The target was DUF4265 domain-containing protein, from Actinomycetes.

Target sequence: MAMVDLAPFDLGGMREQLWLRRTEEGGGYEVCCIPFYAYGLALGDVVAKSGEDTVDGLISKSGRRALRVFFADPRPPADSRSELRSAVDSAGLLSEWNGDRHVAIDVPEMSLMQPVFDSVQEEIQNGTAFWEWSDARNFGSA

Starting binder sequence: MELTVRIEYRGRRYDVRIREIGRDEEEGLIIFEVEVEGERFEIKLPSAEELIRYARAIGHTVVHQLERRR

Backbone model:
Amino acid sequence: MAMVDLAPFDLGGMREQLWLRRTEEGGGYEVCCIPFYAYGLALGDVVAKSGEDTVDGLISKSGRRALRVFFADPRPPADSRSELRSAVDSAGLLSEWNGDRHVAIDVPEMSLMQPVFDSVQEEIQNGTAFWEWSDARNFGSA
Amino acid sequence: MELTVRIEYRGRRYDVRIREIGRDEEEGLIIFEVEVEGERFEIKLPSAEELIRYARAIGHTVVHQLERRR
């Protein structure tokens, strides 16, 4: 595993732990998790390490994205979390939950995502859930 | 508490300002005002730490919805 410094993403003082696997070809590490906070990284990307355990650079992109959804209200009038889980499972998508109000969903291709968006549309419209793409910023940009 | 998040969307940059304006004591939530391009919205979160952690997702969503209405 290795740490990503989140200061470039306006989260100074925070770091995100990523699970990595050395590539068979060597010289890089494959991302084996779905990032929650870092931008410009996704499942299957190949990264470089600096020092002992710090992610330093992006070597290659897998072509995947991550959709991250944050459920801001713990008890919303319309709670979509079960519907989201069902939509993700029915679409055959991988996901990871950080607690019960933040989810990172692996997106191998966009054609699979409409049912996922449909499942949370009411909470997005009501302002009780928020979302973002993992590639809203590049990994190397400030 | 107050913070500003810069969001880039379709080649434009937006400053999204978020500031604490009150509390919902029955629900144990903090009420924040989100302002972007003169439009104002309210959101509720359990803590200021969560605002810091999720400000970019909040800003992205608000900008995206603002642009859909134009």

All structures and binding outcomes described here were computed, and none was measured.

## Trial 1: H64R

H64, on the binder's helix, rested against the target's W131. With H64R, predicted affinity was higher than for the starting design, and the variant became the running best. Arginine also lay against W131, while binder H60 shifted from that residue to target A136. A cation–π interaction between arginine and tryptophan may have helped.

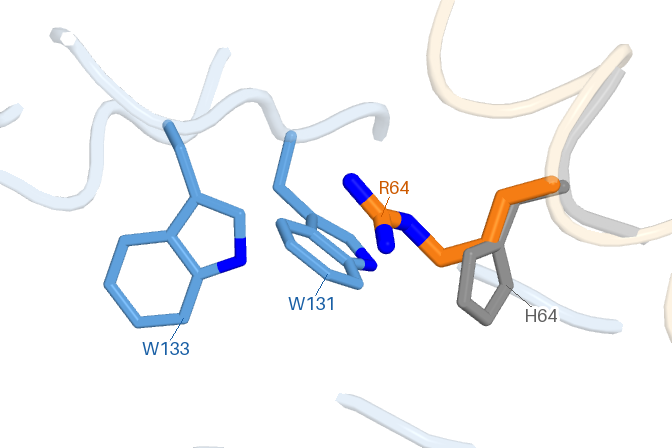
H64R near target W131 and W133, with the old side chain gray, the new one orange and target residues blue. In every panel, a dashed line is a polar contact in that particular model; only those that persist from model to model count as bonds in the text.

## Trial 2: P46A/T61S

The binder's loop residue P46 touched target P74, and its helix residue T61 touched target F130 and hydrogen-bonded to the W131 backbone. In the model, P46A/T61S left the binder far worse at binding, and it was dropped. Alanine only grazed target R101, while serine kept both threonine contacts. Losing proline's rigidity or threonine's methyl group could have been responsible.

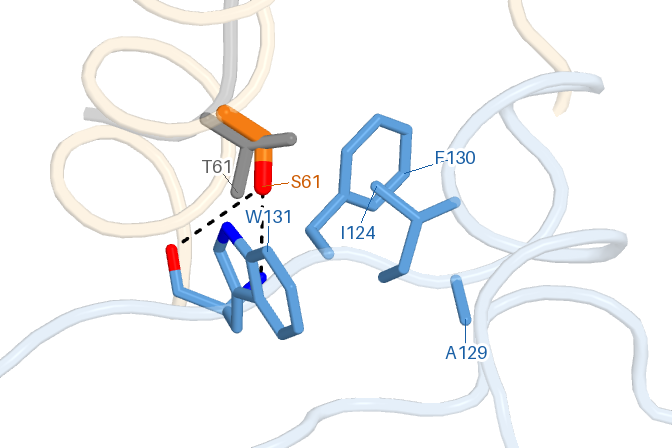
T61S near target I124, A129, F130 and W131.

## Trial 3: E50V/I58F

On the binder's helix, E50 touched target F70 and formed a salt bridge with R101, while I58 leaned on target F130. The binder with E50V/I58F was expected to bind far less avidly than the running best and was discarded. It could not be placed on the target with confidence, so a lost charge pair and crowding remained only guesses at the cause.

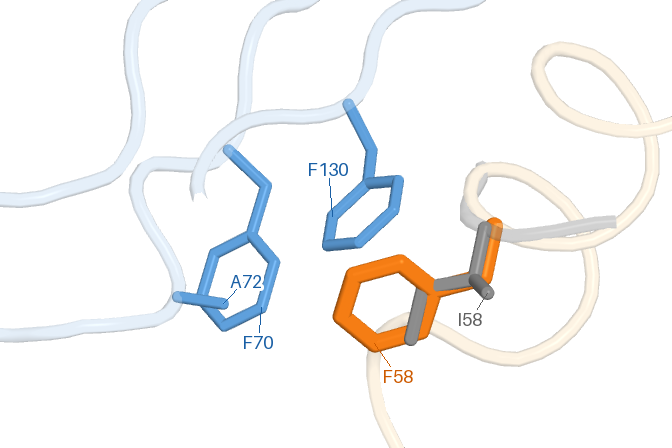
I58F laid onto the earlier design's pose, near target F70, A72 and F130.

## Trial 4: A57M

The binder's small helix residue A57 touched only target E132. Predicted binding was enhanced by A57M, which was carried forward. Methionine reached target R68, V69, F70, F130 and W131 as well as E132. Its long, flexible, nonpolar side chain probably filled space that alanine had left empty.

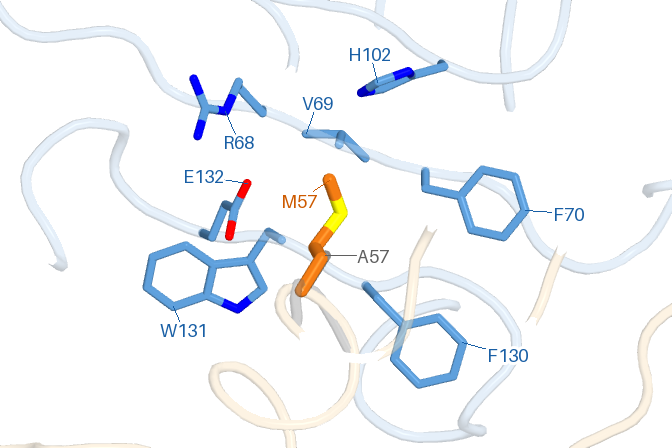
A57M among target R68, V69, F70, H102, F130, W131 and E132.

## Trial 5: E27R/R53L

The binder's loop residue E27 hydrogen-bonded through its backbone to target R75, and its helix residue R53 touched target Y37. For E27R/R53L, computed affinity was higher than for the running best, and both changes were kept. R27 formed a salt bridge with target D73 and bonded to the R75 backbone, while L53 met target M14. The charge pairing, the hydrophobic contact or both may have contributed.

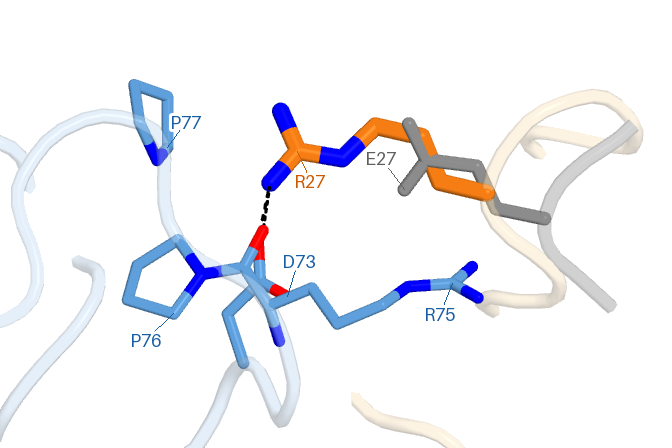
E27R near target D73, R75, P76 and P77.

## Trial 6: L45R

L45, on a binder strand, lay against target F70 and A72. In the model, L45R made binding far worse, and leucine stayed. Arginine still touched F70 but lost A72. Bringing a charge against this nonpolar surface probably cost hydration with little in return.

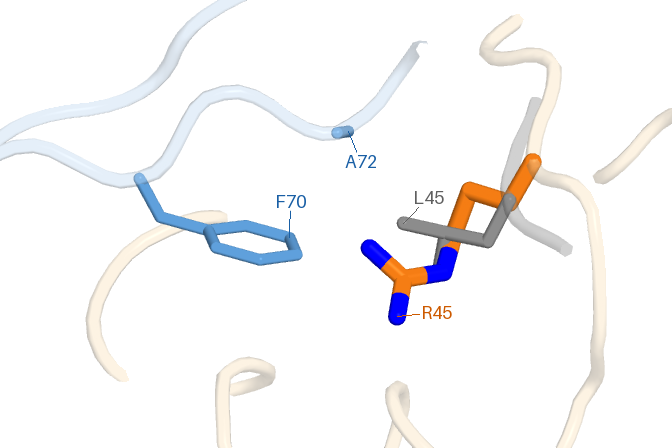
L45R beside target F70 and A72.

## Trial 7: M57Q

Binder M57 sat among target R68, V69, F70, F130, W131 and E132. The binder with M57Q was predicted to bind far less avidly than the running best, so methionine remained. Glutamine hydrogen-bonded to target H102 and the F70 backbone but packed against only E132. The new hydrogen bonds apparently could not replace broad nonpolar packing.

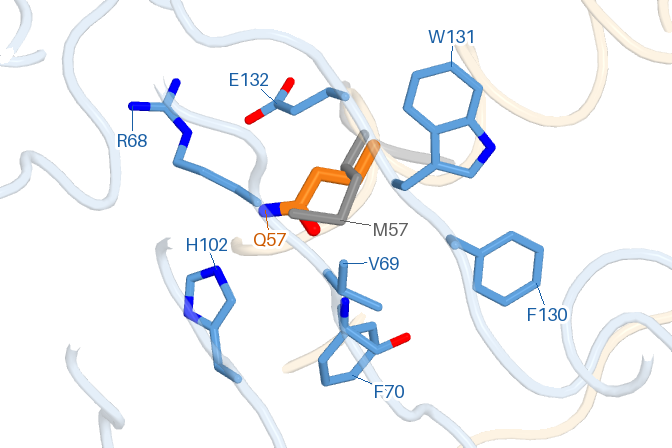
M57Q among target R68, V69, F70, H102, F130, W131 and E132.

## Trial 8: T61A

Binder T61 touched target F130 and hydrogen-bonded to the W131 backbone. Computed binding was diminished by T61A, which was not kept. Alanine retained the F130 contact but had no hydroxyl for the hydrogen bond. Binder R64 picked up a bond to the W131 backbone, seemingly without making up the loss.

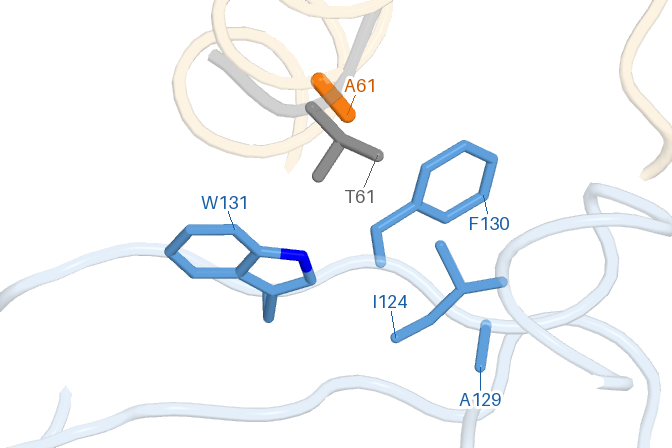
T61A near target I124, A129, F130 and W131.

## Trial 9: I43L/K44R

On a binder strand, I43 rested on target F130 and K44 just brushed target A72. For I43L/K44R, predicted affinity was similar to that of the running best, which stood. Leucine still met F130, and arginine only skimmed target A72 and D73. Both changes preserved side-chain character, which likely explained the lack of effect.

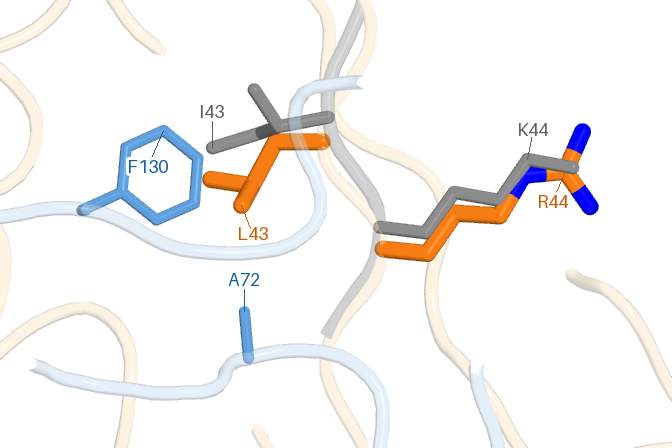
I43L/K44R near target A72 and F130.

## Trial 10: K44L/Y54L/T61N

Binder K44 grazed target A72, and binder T61 contacted target F130 and the W131 backbone. Y54, on the binder's helix, touched target Y37, F70 and H102, hydrogen-bonding to Y37 and H102. In the model, K44L/Y54L/T61N left the binder far worse at binding, and it was dropped. L44 and N61 preserved the old contacts, but L54 kept only F70. Removing the tyrosine was a plausible cause, though it was not tested alone.

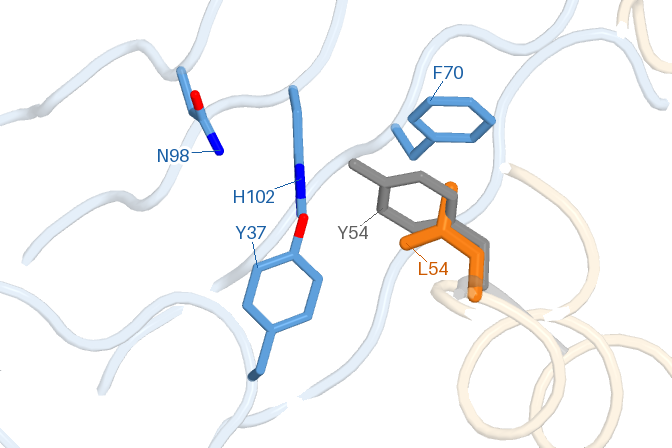
Y54L near target Y37, F70, N98 and H102.

## Trial 11: E50S

Binder E50 formed a salt bridge with target R101. The binder with E50S was expected to bind about as avidly as the running best, and glutamate stayed. Serine gave up the bridge and touched target F70. Binder K44 gained a backbone hydrogen bond with target G127, while binder L45 and P46 lost packing. Either the bridge contributed little, or the rearrangement offset its loss.

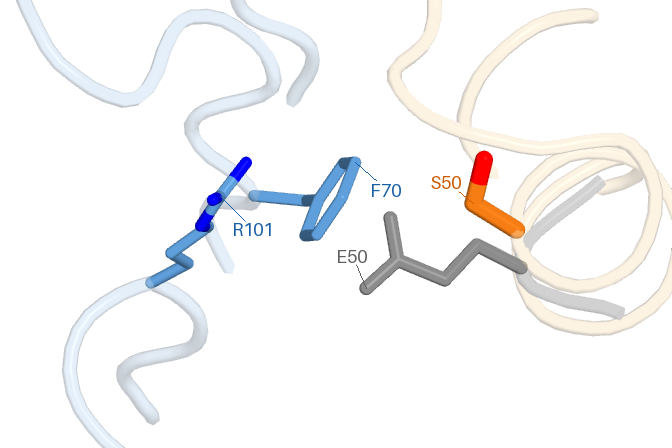
E50S beside target F70 and R101.

## Trial 12: P46E/Y54H/R56I

Binder P46 touched target P74, and binder Y54 engaged target Y37, F70 and H102. R56, on the binder's helix, met target L11 and Y39 and bonded to the F9 backbone. Predicted binding was enhanced by P46E/Y54H/R56I, which became the running best.

E46 kept P74 and added a salt bridge with target R101. H54 lay against F70 and H102 without tyrosine's hydrogen bonds, suggesting that those were dispensable. I56 packed against target F9, Y39 and R137, removing a positive charge near that arginine. Better charge matching may have helped, but no single change could be credited.

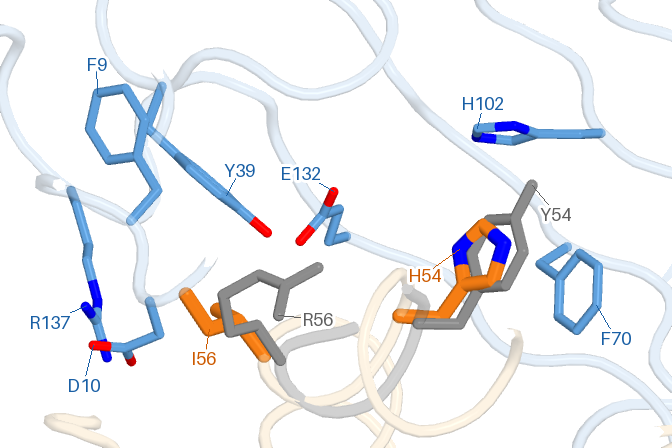
R56I and Y54H near target F9, D10, Y39, F70, H102, E132 and R137.

## Trial 13: I58F/R68Y

Binder I58 touched target F130, and the binder's own R68, near the helix end, lightly brushed target Q121 and Q125. For I58F/R68Y, computed affinity was far lower than for the running best, and neither change was kept. F58 contacted target F70 and F130, while Y68 found no stable partner. Phenylalanine may have been too bulky, although it was never tried alone.

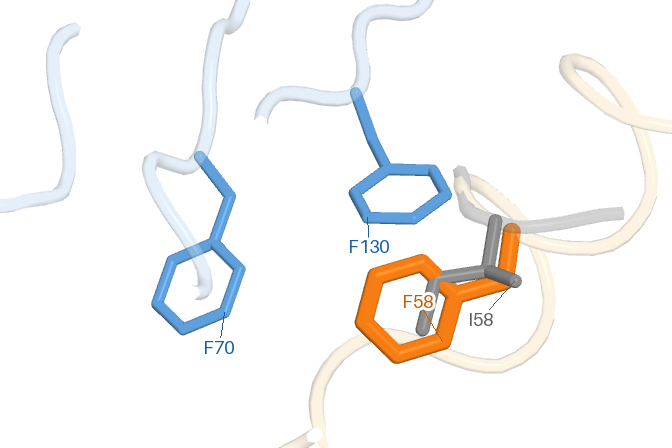
I58F beside target F70 and F130.

## Trial 14: M57W

Binder M57 lay against target R68 to F70 and F130 to E132, and its backbone hydrogen-bonded to E132. In the model, M57W made binding far worse, and methionine stayed. No reliable bound arrangement emerged. The rigid indole was probably too large for the space that methionine filled.

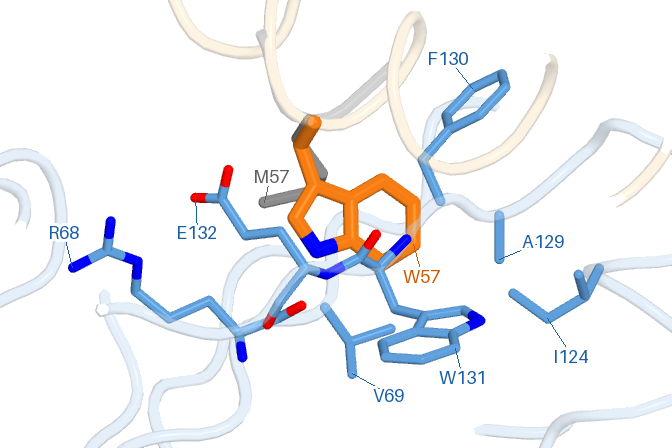
M57W laid onto the earlier design's pose, near target R68, V69, F130, W131 and E132.

## Trial 15: I58L

Binder I58 leaned on target F130. The binder with I58L was predicted to bind less avidly than the running best and was set aside. Leucine still touched F130, and binder L29 and L45 even gained packing, so the contacts did not explain the decline.

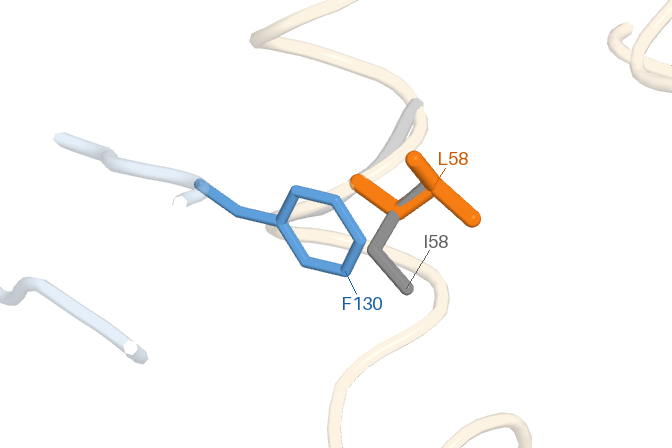
I58L beside target F130.

## Trial 16: I43Y/E46A/E50Q

Binder I43, E46 and E50 touched target F130, P74 and F70, respectively, and both glutamates paired with target R101. Predicted binding was essentially unaffected by I43Y/E46A/E50Q, and the running best stood. Y43 touched target G127 as well as F130, A46 only grazed target A72 and R101, and Q50 kept F70. The lost salt bridges were perhaps minor, or balanced by added packing.

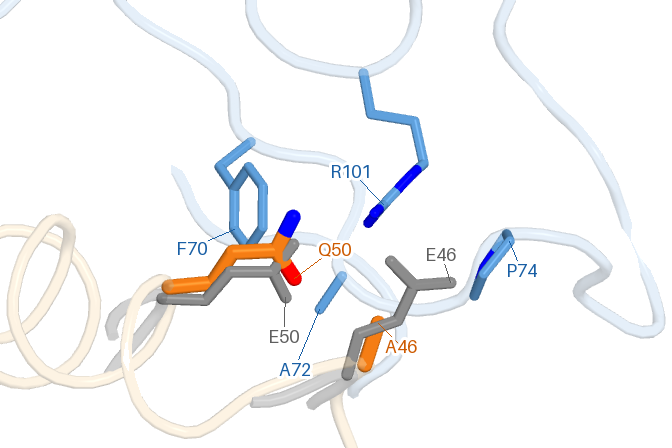
E50Q and E46A near target F70, A72, P74 and R101.

## What the predictions favored

The overall best came from trial 12 and carried E27R/P46E/R53L/Y54H/R56I/A57M/H64R. It was predicted to bind far better than the starting design, with a confidently modelled interface.

Final binder sequence: MELTVRIEYRGRRYDVRIREIGRDEERGLIIFEVEVEGERFEIKLESAEELILHAIMIGHTVVRQLERRR

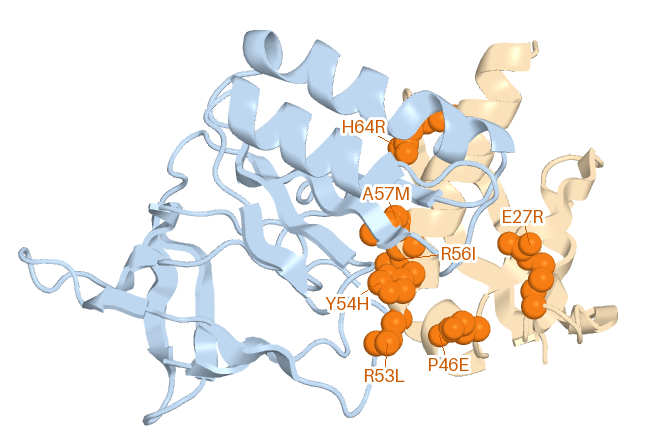
The final complex, with the target pale blue, the binder pale orange and side chains that differ from the start as orange spheres.

The predictions favored a binder helix fitted closely against the target's F70, F130 and W131. Single changes gave the clearest preferences in the binder: flexible, nonpolar methionine at 57, isoleucine over leucine at 58, hydrogen-bonding threonine over alanine at 61, arginine over histidine at 64, and leucine over arginine at strand position 45.

Grouped changes gave less certain support to hydrophobic residues at binder positions 53 and 56, an aromatic ring at 54 against target H102, and arginine at 27 facing target D73. Salt bridges to target R101 appeared replaceable. The predictions argued against a positive charge at binder position 45, a polar or oversized side chain at 57, loss of the threonine at 61 and, more tentatively, a bulky ring at 58.